# Nanobody mutants against a phage tail assembly protein

## The sequences

Both chains are numbered sequentially from their first residue, so the nanobody positions do not follow an antibody numbering scheme.

Target, phage tail assembly protein (possibly one domain of it): MIVTLTKEITVGGEKVKELTIRAPEYDEIAKFGMPFSYSDHGSAKIDMSCTLAYLPVLADIPPSSAKQLLPKDLVTISMQIVGFFTASEVSVS

Binder, starting nanobody: EVQLVESGGGLVQAGDSLRLSCTASGRTSIIYNMAWFRQAPGKEREFVSVISLSDGRTDYADSVRGRFSISADSAKNTVYLQMNSLKPEDTAVYYCAVSYLRSGRFLPTADAYYHWGQGTQVTVSS

Here is the predicted structure of the unmutated complex.
């Protein structure tokens, strides 16, 4: 999955305008857990501390580079990361 | 969590050899790369060598290329650094480090590493 950034960031001395976010694998899920929870009324709530732990690993960038991302882009990427946990059920149907 | 334990440091003479080892324990299945860095007093931590646990590819800092050799025993979650033709300039604390990143392009930088060992002292007397 490709995410176009609102503002480019610097990764390893290069300017980057897009990040490729891969799906997490079994052992990453075991380490980092479920990046969302349900409220008392059943609505889904992004767990941002969890999605931000996934982010540098799934984007294949150093954690320090991830700190350059604007809040809008952090939310966009976090939604994509949560989407990996729900998109396969949609695909199966 | 991942824990790293280095061993094999010591005091040696210039021209001697020394072999360092580092064993990873805990949740090791997402470790893609294991590396050695070193830090001399008053200097920044510098890259020494890295090995990919997936395909065995290696890389070395120019200052140690041809003298140092990195290898891994993936069954034991252990990486080794064979240091030959040691020089006083090699005196430093040597740190083992692990990265979850798959790309090799960032591996010479300390920022790419998620967990670090406590370090083992190597002293090379002239």
């Amino acid at each position: 999955m490709i995410v176009t950034l609102t503002k480019e960031i610097t990764v390893g001395g290069e300017k980057v305008k897009e990040l490729t976010i891969r799906a997490p694998e079994y052992d990453e899920i075991a380490k980092f857990g479920m990046p969302f929870s349900y409220s008392d009324h059943g609505s889904a709530k992004i767990d941002m501390s969890c999605t931000l732990a996934y982010l540098p690993v799934l984007a294949d960038i150093p954690p320090s580079s991830a700190k350059q991302l604007l809040p809008k882009d952090l939310v966009t990427i976090s939604m994509q990361i949560v989407g990996f946990f729900t998109a396969s059920e949609v695909s199966v149907s | 969590e991942v824990q790293l334990v280095e061993s094999g440091g010591g005091l040696v003479q210039a021209g001697d050899s020394l072999r360092l080892s580092c064993t990873a324990s805990g949740r090791t299945s997402i470790i893609y790369n294991m590396a050695w860095f070193r830090q001399a007093p008053g200097k920044e931590r510098e890259f020494v060598s890295v090995i990919s646990l997936s395909d065995g590819r290696t890389d070395y800092a120019d200052s140690v290329r041809g003298r140092f050799s990195i290898s891994a025993d993936s069954a034991k979650n252990t990486v080794y650094l064979q240091m030959n033709s040691l020089k006083p300039e090699d005196t430093a604390v040597y740190y083992c480090a692990v990265s979850y990143l798959r790309s090799g392009r960032f591996l010479p930088t300390a920022d790419a590493y998620y967990h670090w060992g406590q370090g083992t002292q190597v002293t090379v007397s002239s």

## The site

All structures and binding effects on this page were computed with a model; nothing was measured, and whether any of these designs binds is unknown.

The starting nanobody was modelled against a surface with two characters. One part was charged: target residues D27, E28 and K31 sat on a helix, with R22 and E25 in a loop nearby. The other was mostly nonpolar: I61 and P62 in a loop beside D60, V57 and P63 in helices, and V11 on a strand.

The binder reached the charged helix with CDR1. There S29 lay against D27, I30 covered D27, E28 and K31, and R27 rested on K31 and hydrogen-bonded to the backbone of A30. CDR3 did the rest. Y100 lay against K31 and V57 and hydrogen-bonded to K31, L101 sat on D60, I61 and P62, and F106 covered V11, G12 and P62. Y114 lay on V57 and P63. R102 formed a salt bridge with E25 despite having the like-charged R22 beside it, and the backbones of R102 and S103 both hydrogen-bonded to D60.

Each mutant below was built on the reference, meaning the best design so far, and compared with it.

## G104R

In this binder, G104R was predicted to boost binding, and the mutant became the new reference. Position 104 is in CDR3, next to the residues that held D60. The replacement exchanged the smallest residue, with no side chain, for a long, positively charged one. Neither G104 nor R104 made a steady contact with the target, so the contacts do not explain the gain. In the new reference, R102 paired with E28 as well as E25.

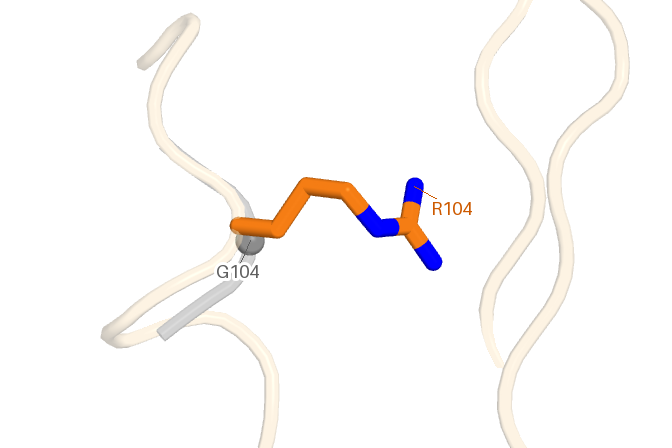
Close-up of G104R, with the old residue in gray and the new side chain in orange; no target residue is close enough to be drawn. The close-ups each come from a single predicted structure, whose polar contacts are dashed; only those that persist from model to model count as bonds in the text.

## R27W+Y100Q

Under R27W+Y100Q, the affinity of this binder was predicted to move downward, and the reference stayed as it was. In CDR1, R27 had made only slight contact with A30 and K31, and W27 made none that was steady. In CDR3, Q100 stayed against V57 but gave up both the hydrogen bond to K31 and the contact with its side chain. R102 also lost its salt bridge with E28. Glutamine is polar but has no aromatic ring, which may have left K31 poorly covered. The two replacements were made together, so the loss cannot be assigned to either.

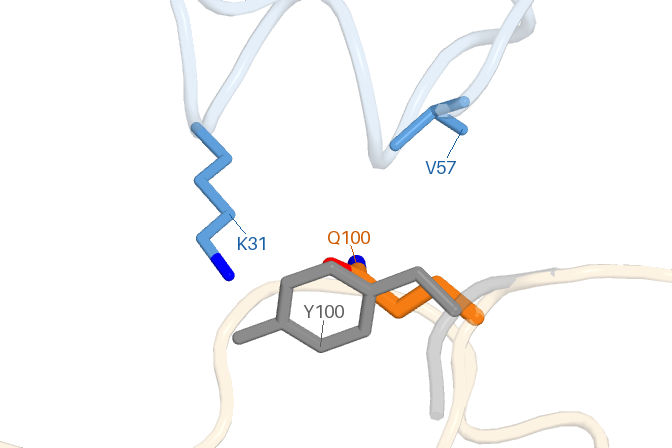
Close-up of Y100Q, with target residues K31 and V57.

## A112V+Y114K

As a result of A112V+Y114K, much of the affinity toward the target was predicted to be lost, and the mutant was not carried forward. Both positions are late in CDR3. A112 had only grazed P62, whereas Y114 lay across V57 and P63. The model gave no reliable placement for the mutant, so its new contacts cannot be read. Lysine puts a charge where an aromatic ring had faced two nonpolar residues, a likely mismatch, but the part played by A112V remains unknown.

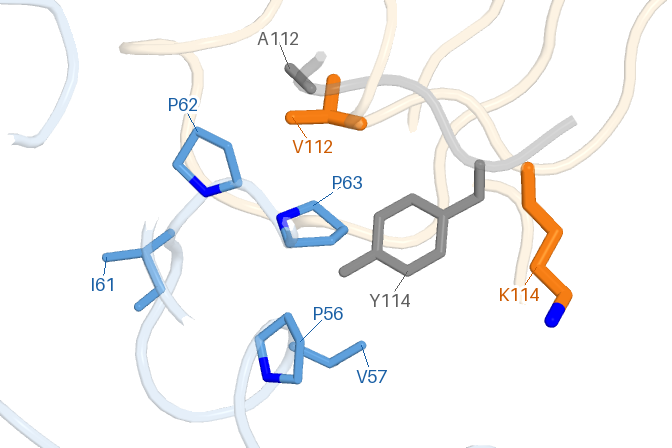
Close-up of Y114K and A112V, with target residues P56, V57, I61, P62 and P63.

## Y100E+R102Y

The mutant Y100E+R102Y was classified, by prediction, as strongly affinity-reducing, and the reference was kept. Y100 had held K31 and V57. R102 had bridged E25 and E28, lain against R22 and hydrogen-bonded to D60 through its backbone. No dependable pose came out for the mutant. Tyrosine at 102 has no positive charge to offer the two glutamates, which probably hurt. How much E100 added cannot be told from this pair.

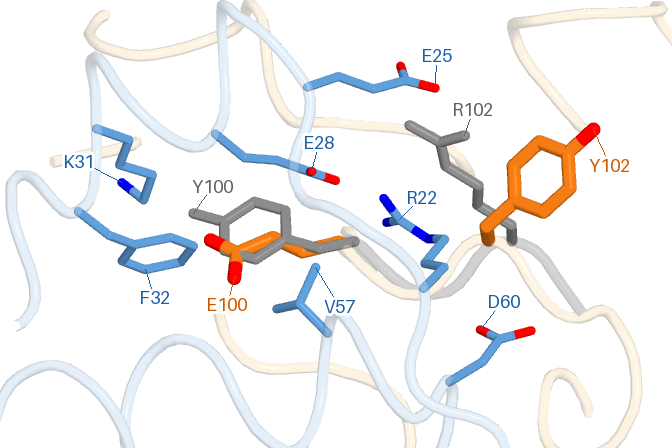
Close-up of R102Y and Y100E, laid onto the earlier design's pose, with target residues R22, E25, E28, K31, F32, V57 and D60.

## S29H+A112M

The likely effect of S29H+A112M was that binding got much weaker, so the reference did not change. S29 is in CDR1 and lay against D27; A112, in CDR3, only brushed P62. Both replacements brought in a larger side chain, and either could have crowded its surroundings. The mutant's interface was not predicted with confidence, so the contacts show neither the cause nor which replacement was responsible.

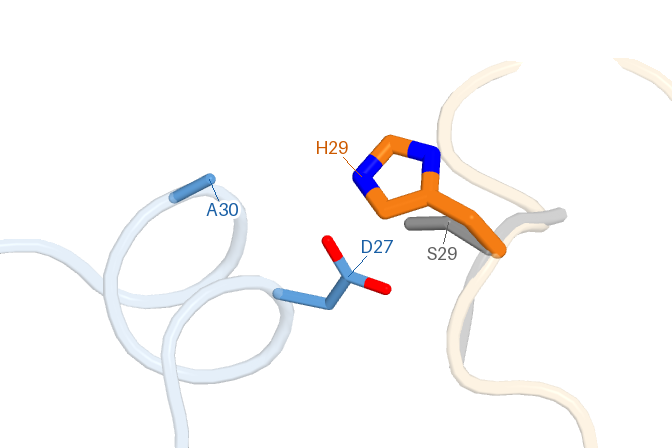
Close-up of S29H, with target residues D27 and A30.

## R102N

For R102N, the predicted outcome was a binder likely far looser than the reference, which therefore stayed in place. This mutant changed position 102 alone. The arginine had formed salt bridges with E25 and E28 while lying against R22. Asparagine is shorter and uncharged, so it cannot form those bridges, and their loss is the most likely reason for the drop. The replacement left no trustworthy pose, so it is not known whether the backbone hydrogen bond to D60 survived.

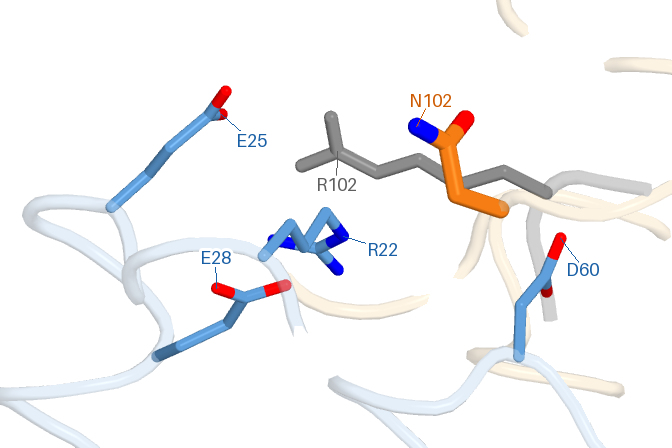
Close-up of R102N, laid onto the earlier design's pose, with target residues R22, E25, E28 and D60.

## L101G

In this binder, L101G was predicted to reduce binding by a wide margin, and it was not kept. L101 had covered D60, I61 and P62 from the middle of CDR3. Glycine has no side chain to put there, so the nonpolar surface of I61 and P62 was probably left without its partner. The model could not place this mutant securely. As a single replacement, it ties the predicted loss to position 101.

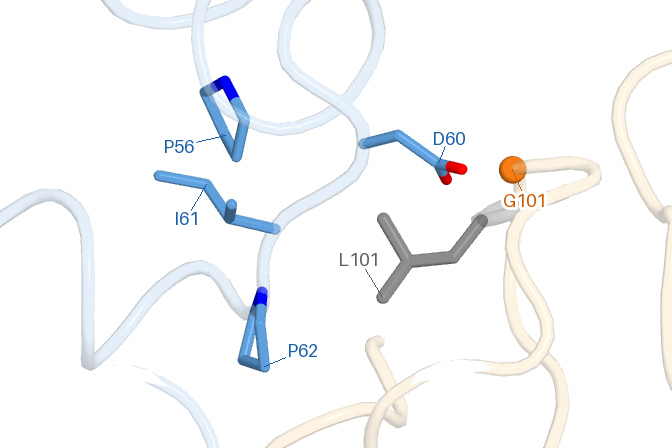
Close-up of L101G, laid onto the earlier design's pose, with target residues P56, D60, I61 and P62.

## I30L+Y114H

Under I30L+Y114H, the predicted affinity of this binder moved downward, and the reference was retained. I30 in CDR1 had touched D27, E28, K31 and F32; L30 kept the first three and lost F32. In CDR3, Y114 had covered V57 and P63, while H114 kept only P63. Histidine's ring is smaller and more polar than tyrosine's, which may suit this nonpolar patch less well. Each replacement cost one contact, and the pair does not show which mattered more.

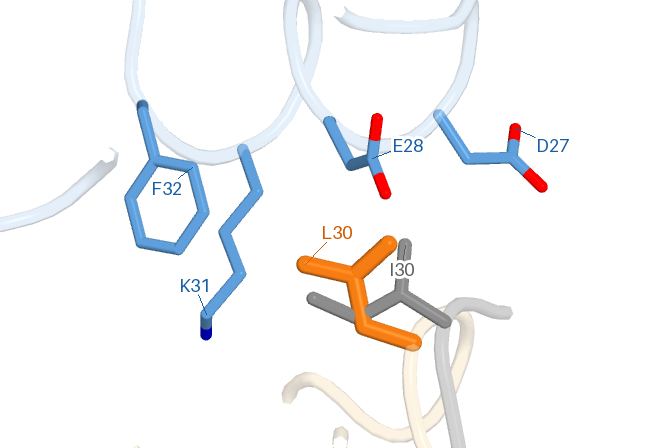
Close-up of I30L, with target residues D27, E28, K31 and F32.

## Y100D

As a result of Y100D, some affinity toward the target was predicted to be lost, and the mutant was set aside. D100 formed a salt bridge with K31 and still touched V57, so at its own position the replacement looked reasonable. Elsewhere, Y114 lost its contacts with both V57 and P63. The new charge pair apparently did not make up for losing tyrosine's ring and the nonpolar contacts farther along CDR3. With only one replacement made, the loss belongs to position 100.

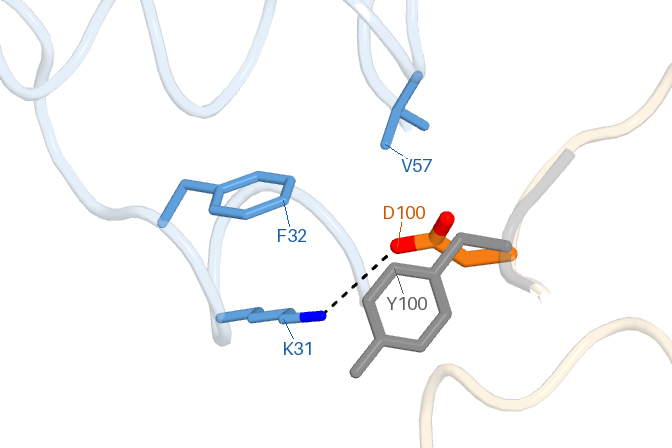
Close-up of Y100D, with target residues K31, F32 and V57.

## Y100L+S103H

The mutant Y100L+S103H was predicted to be strongly affinity-reducing, and the reference stayed. Y100 had contacted K31 and V57 and hydrogen-bonded to K31. S103 had used its backbone, not its side chain, to hydrogen-bond to D60. Leucine is nonpolar like much of the site, but it has neither the aromatic ring nor the hydroxyl group of tyrosine, a possible reason for the loss. Histidine at 103 may have contributed too. The predicted pose was too uncertain to separate them.

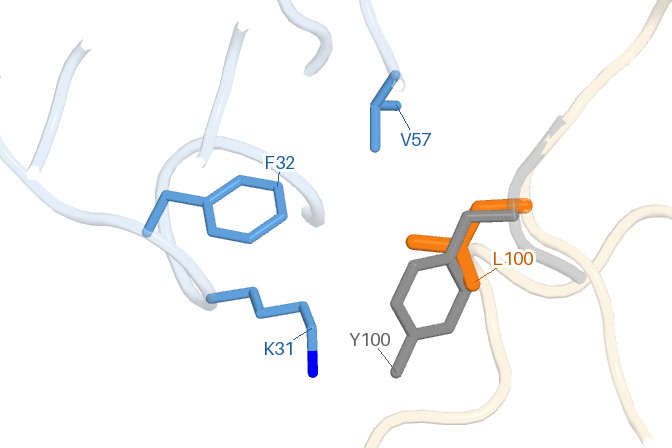
Close-up of Y100L, with target residues K31, F32 and V57.

## S103Y+Y114I

The likely effect of S103Y+Y114I was that binding got much weaker, and the mutant was not adopted. S103 had held D60 through its backbone, and Y114 had covered V57 and P63. Isoleucine is nonpolar, as those two target residues are, but it lacks tyrosine's broad ring and may have covered them less fully. The bulky Y103 could equally have disturbed the loop. No clear pose was available to decide between them.

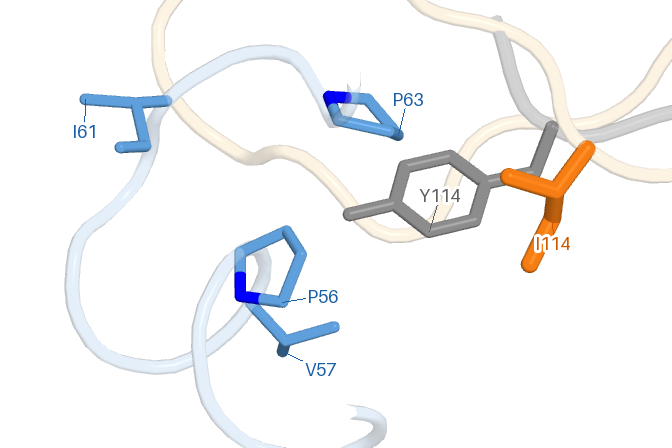
Close-up of Y114I, with target residues P56, V57, I61 and P63.

## R27W+F106I

For R27W+F106I, the predicted outcome was a binder likely tighter than the reference, so this mutant became the new one. W27 again made no steady contact. In CDR3, F106 had covered V11, G12 and P62; the smaller I106 kept P62, gave up the other two and reached I61. Y32 gained a hydrogen bond to E28. Against that, Y100 lost its contacts with K31, and R102 no longer lay against R22. With losses and gains so mixed, the contacts do not explain the improvement, and it belongs to the pair.

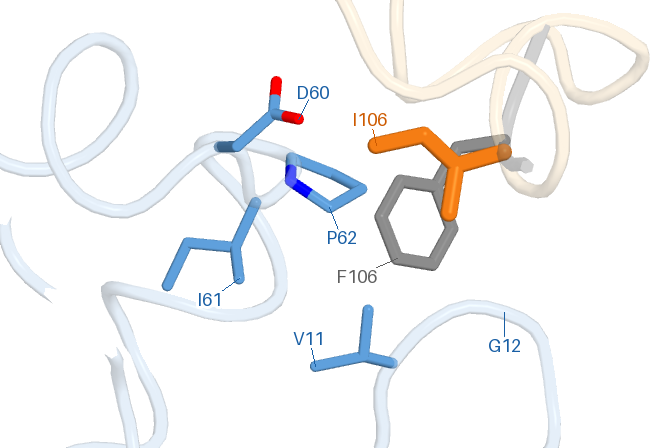
Close-up of F106I, with target residues V11, G12, D60, I61 and P62.

## S29N+S103M

In this binder, S29N+S103M was predicted to boost binding, and the mutant replaced the reference. S29 had hydrogen-bonded to D27 as well as touching it; N29 kept only the touch. M103 preserved the backbone hydrogen bond to D60. Around them, Y100 regained K31 but lost V57, L101 reached P56, and R102 lay against R22 again. R105 lost its hydrogen bond to the backbone of V11, and I106 lost I61. The added reach of L101 and R102 may have helped, though neither replacement can be credited separately.

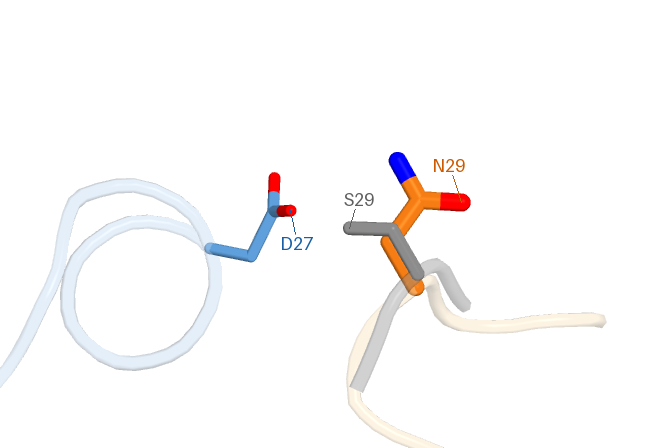
Close-up of S29N, with target residue D27.

## R102D

Under R102D, the affinity of this binder was predicted to move sharply downward, and the reference was kept. R102 still bridged E25 and E28 in this reference. Aspartate reverses the charge, so it would be expected to repel both glutamates, and being near the positive R22 evidently did not compensate. The model offered no confident placement. The replacement was made alone, so the predicted loss traces to position 102.

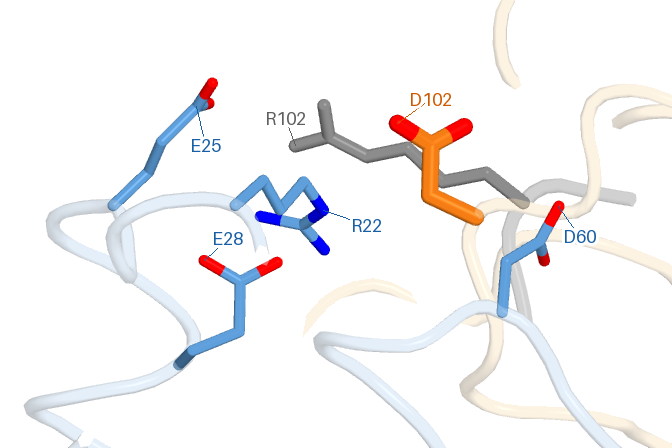
Close-up of R102D, laid onto the earlier design's pose, with target residues R22, E25, E28 and D60.

## N33G

As a result of N33G, some affinity toward the target was predicted to be lost, and the mutant was dropped. N33 is in CDR1 and had no steady contact with the target, nor did G33. W27 even gained contacts with A30 and K31. The contacts therefore do not explain the result. Losing the side chain may have changed how CDR1 was supported, but nothing in the interface shows it.

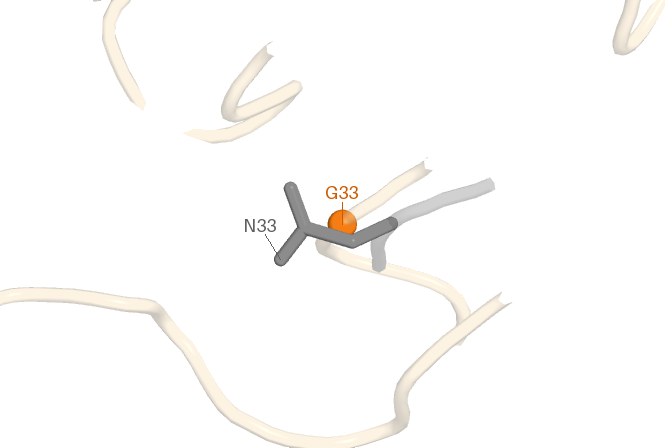
Close-up of N33G; no target residue is close enough to be drawn.

## Y100N+R102K

The mutant Y100N+R102K was classified, by prediction, as strongly affinity-reducing, and the reference stood. Y100 had lain against K31, and R102 had kept its salt bridges with E25 and E28. Lysine preserves the positive charge at 102, while asparagine at 100 is small and has no ring to cover K31, which may account for part of the loss. Without a reliable pose, it is unclear whether K102 was also a poor substitute.

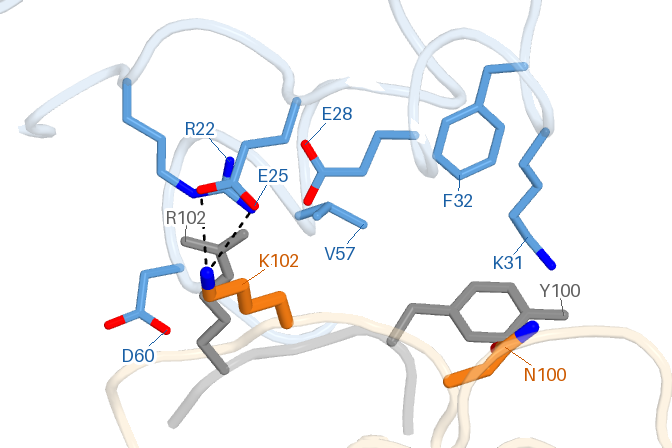
Close-up of R102K and Y100N, with target residues R22, E25, E28, K31, F32, V57 and D60.

## The final design

The best design overall was the S29N+S103M mutant, which also carried G104R, R27W and F106I. It was predicted to bind far better than the starting nanobody, with a confidently modelled interface.

Binder, final nanobody: EVQLVESGGGLVQAGDSLRLSCTASGWTNIIYNMAWFRQAPGKEREFVSVISLSDGRTDYADSVRGRFSISADSAKNTVYLQMNSLKPEDTAVYYCAVSYLRMRRILPTADAYYHWGQGTQVTVSS

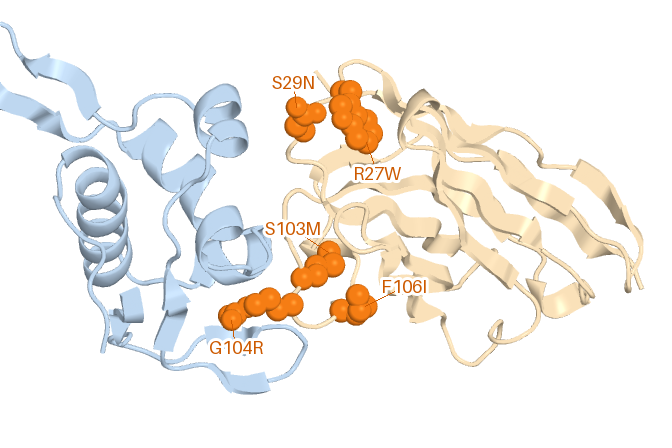
The whole final complex, with the target in pale blue, the binder in pale orange and the side chains that differ from the start as orange spheres.

## What this target wants from a binder

The predictions favor a long, positively charged side chain at 102, facing target residues E25 and E28. Asparagine and aspartate each failed there alone. Lysine was tried only alongside Y100N, so arginine is the safe choice rather than a proven necessity.

They also favor a sizeable nonpolar side chain at 101, where leucine covered I61 and P62 and, in the final design, P56. Glycine should be avoided there.

At 100, tyrosine against K31 was never bettered. Aspartate alone was worse despite its salt bridge, and glutamine, glutamate, leucine and asparagine all appeared in weaker pairs. At 114, tyrosine is likewise favored against the nonpolar V57 and P63. Lysine, histidine and isoleucine all accompanied losses, though always with a second replacement.

Position 103 held D60 through its backbone. Methionine was compatible with that in an improved pair, while histidine and tyrosine came with large losses in theirs. In CDR1, I30 lay along the target helix from D27 to F32, and leucine came with a loss in a pair. N29 was part of an improved pair, whereas H29 was part of a much weaker one.

Some lessons lie outside the direct contacts. Arginine at 104 helped on its own, and glycine at 33 hurt on its own. W27 appeared in one weaker pair and one stronger, so its own effect is open, as is that of I106. Larger residues at 112 were tried only in pairs that failed badly, so keeping alanine there is the cautious choice.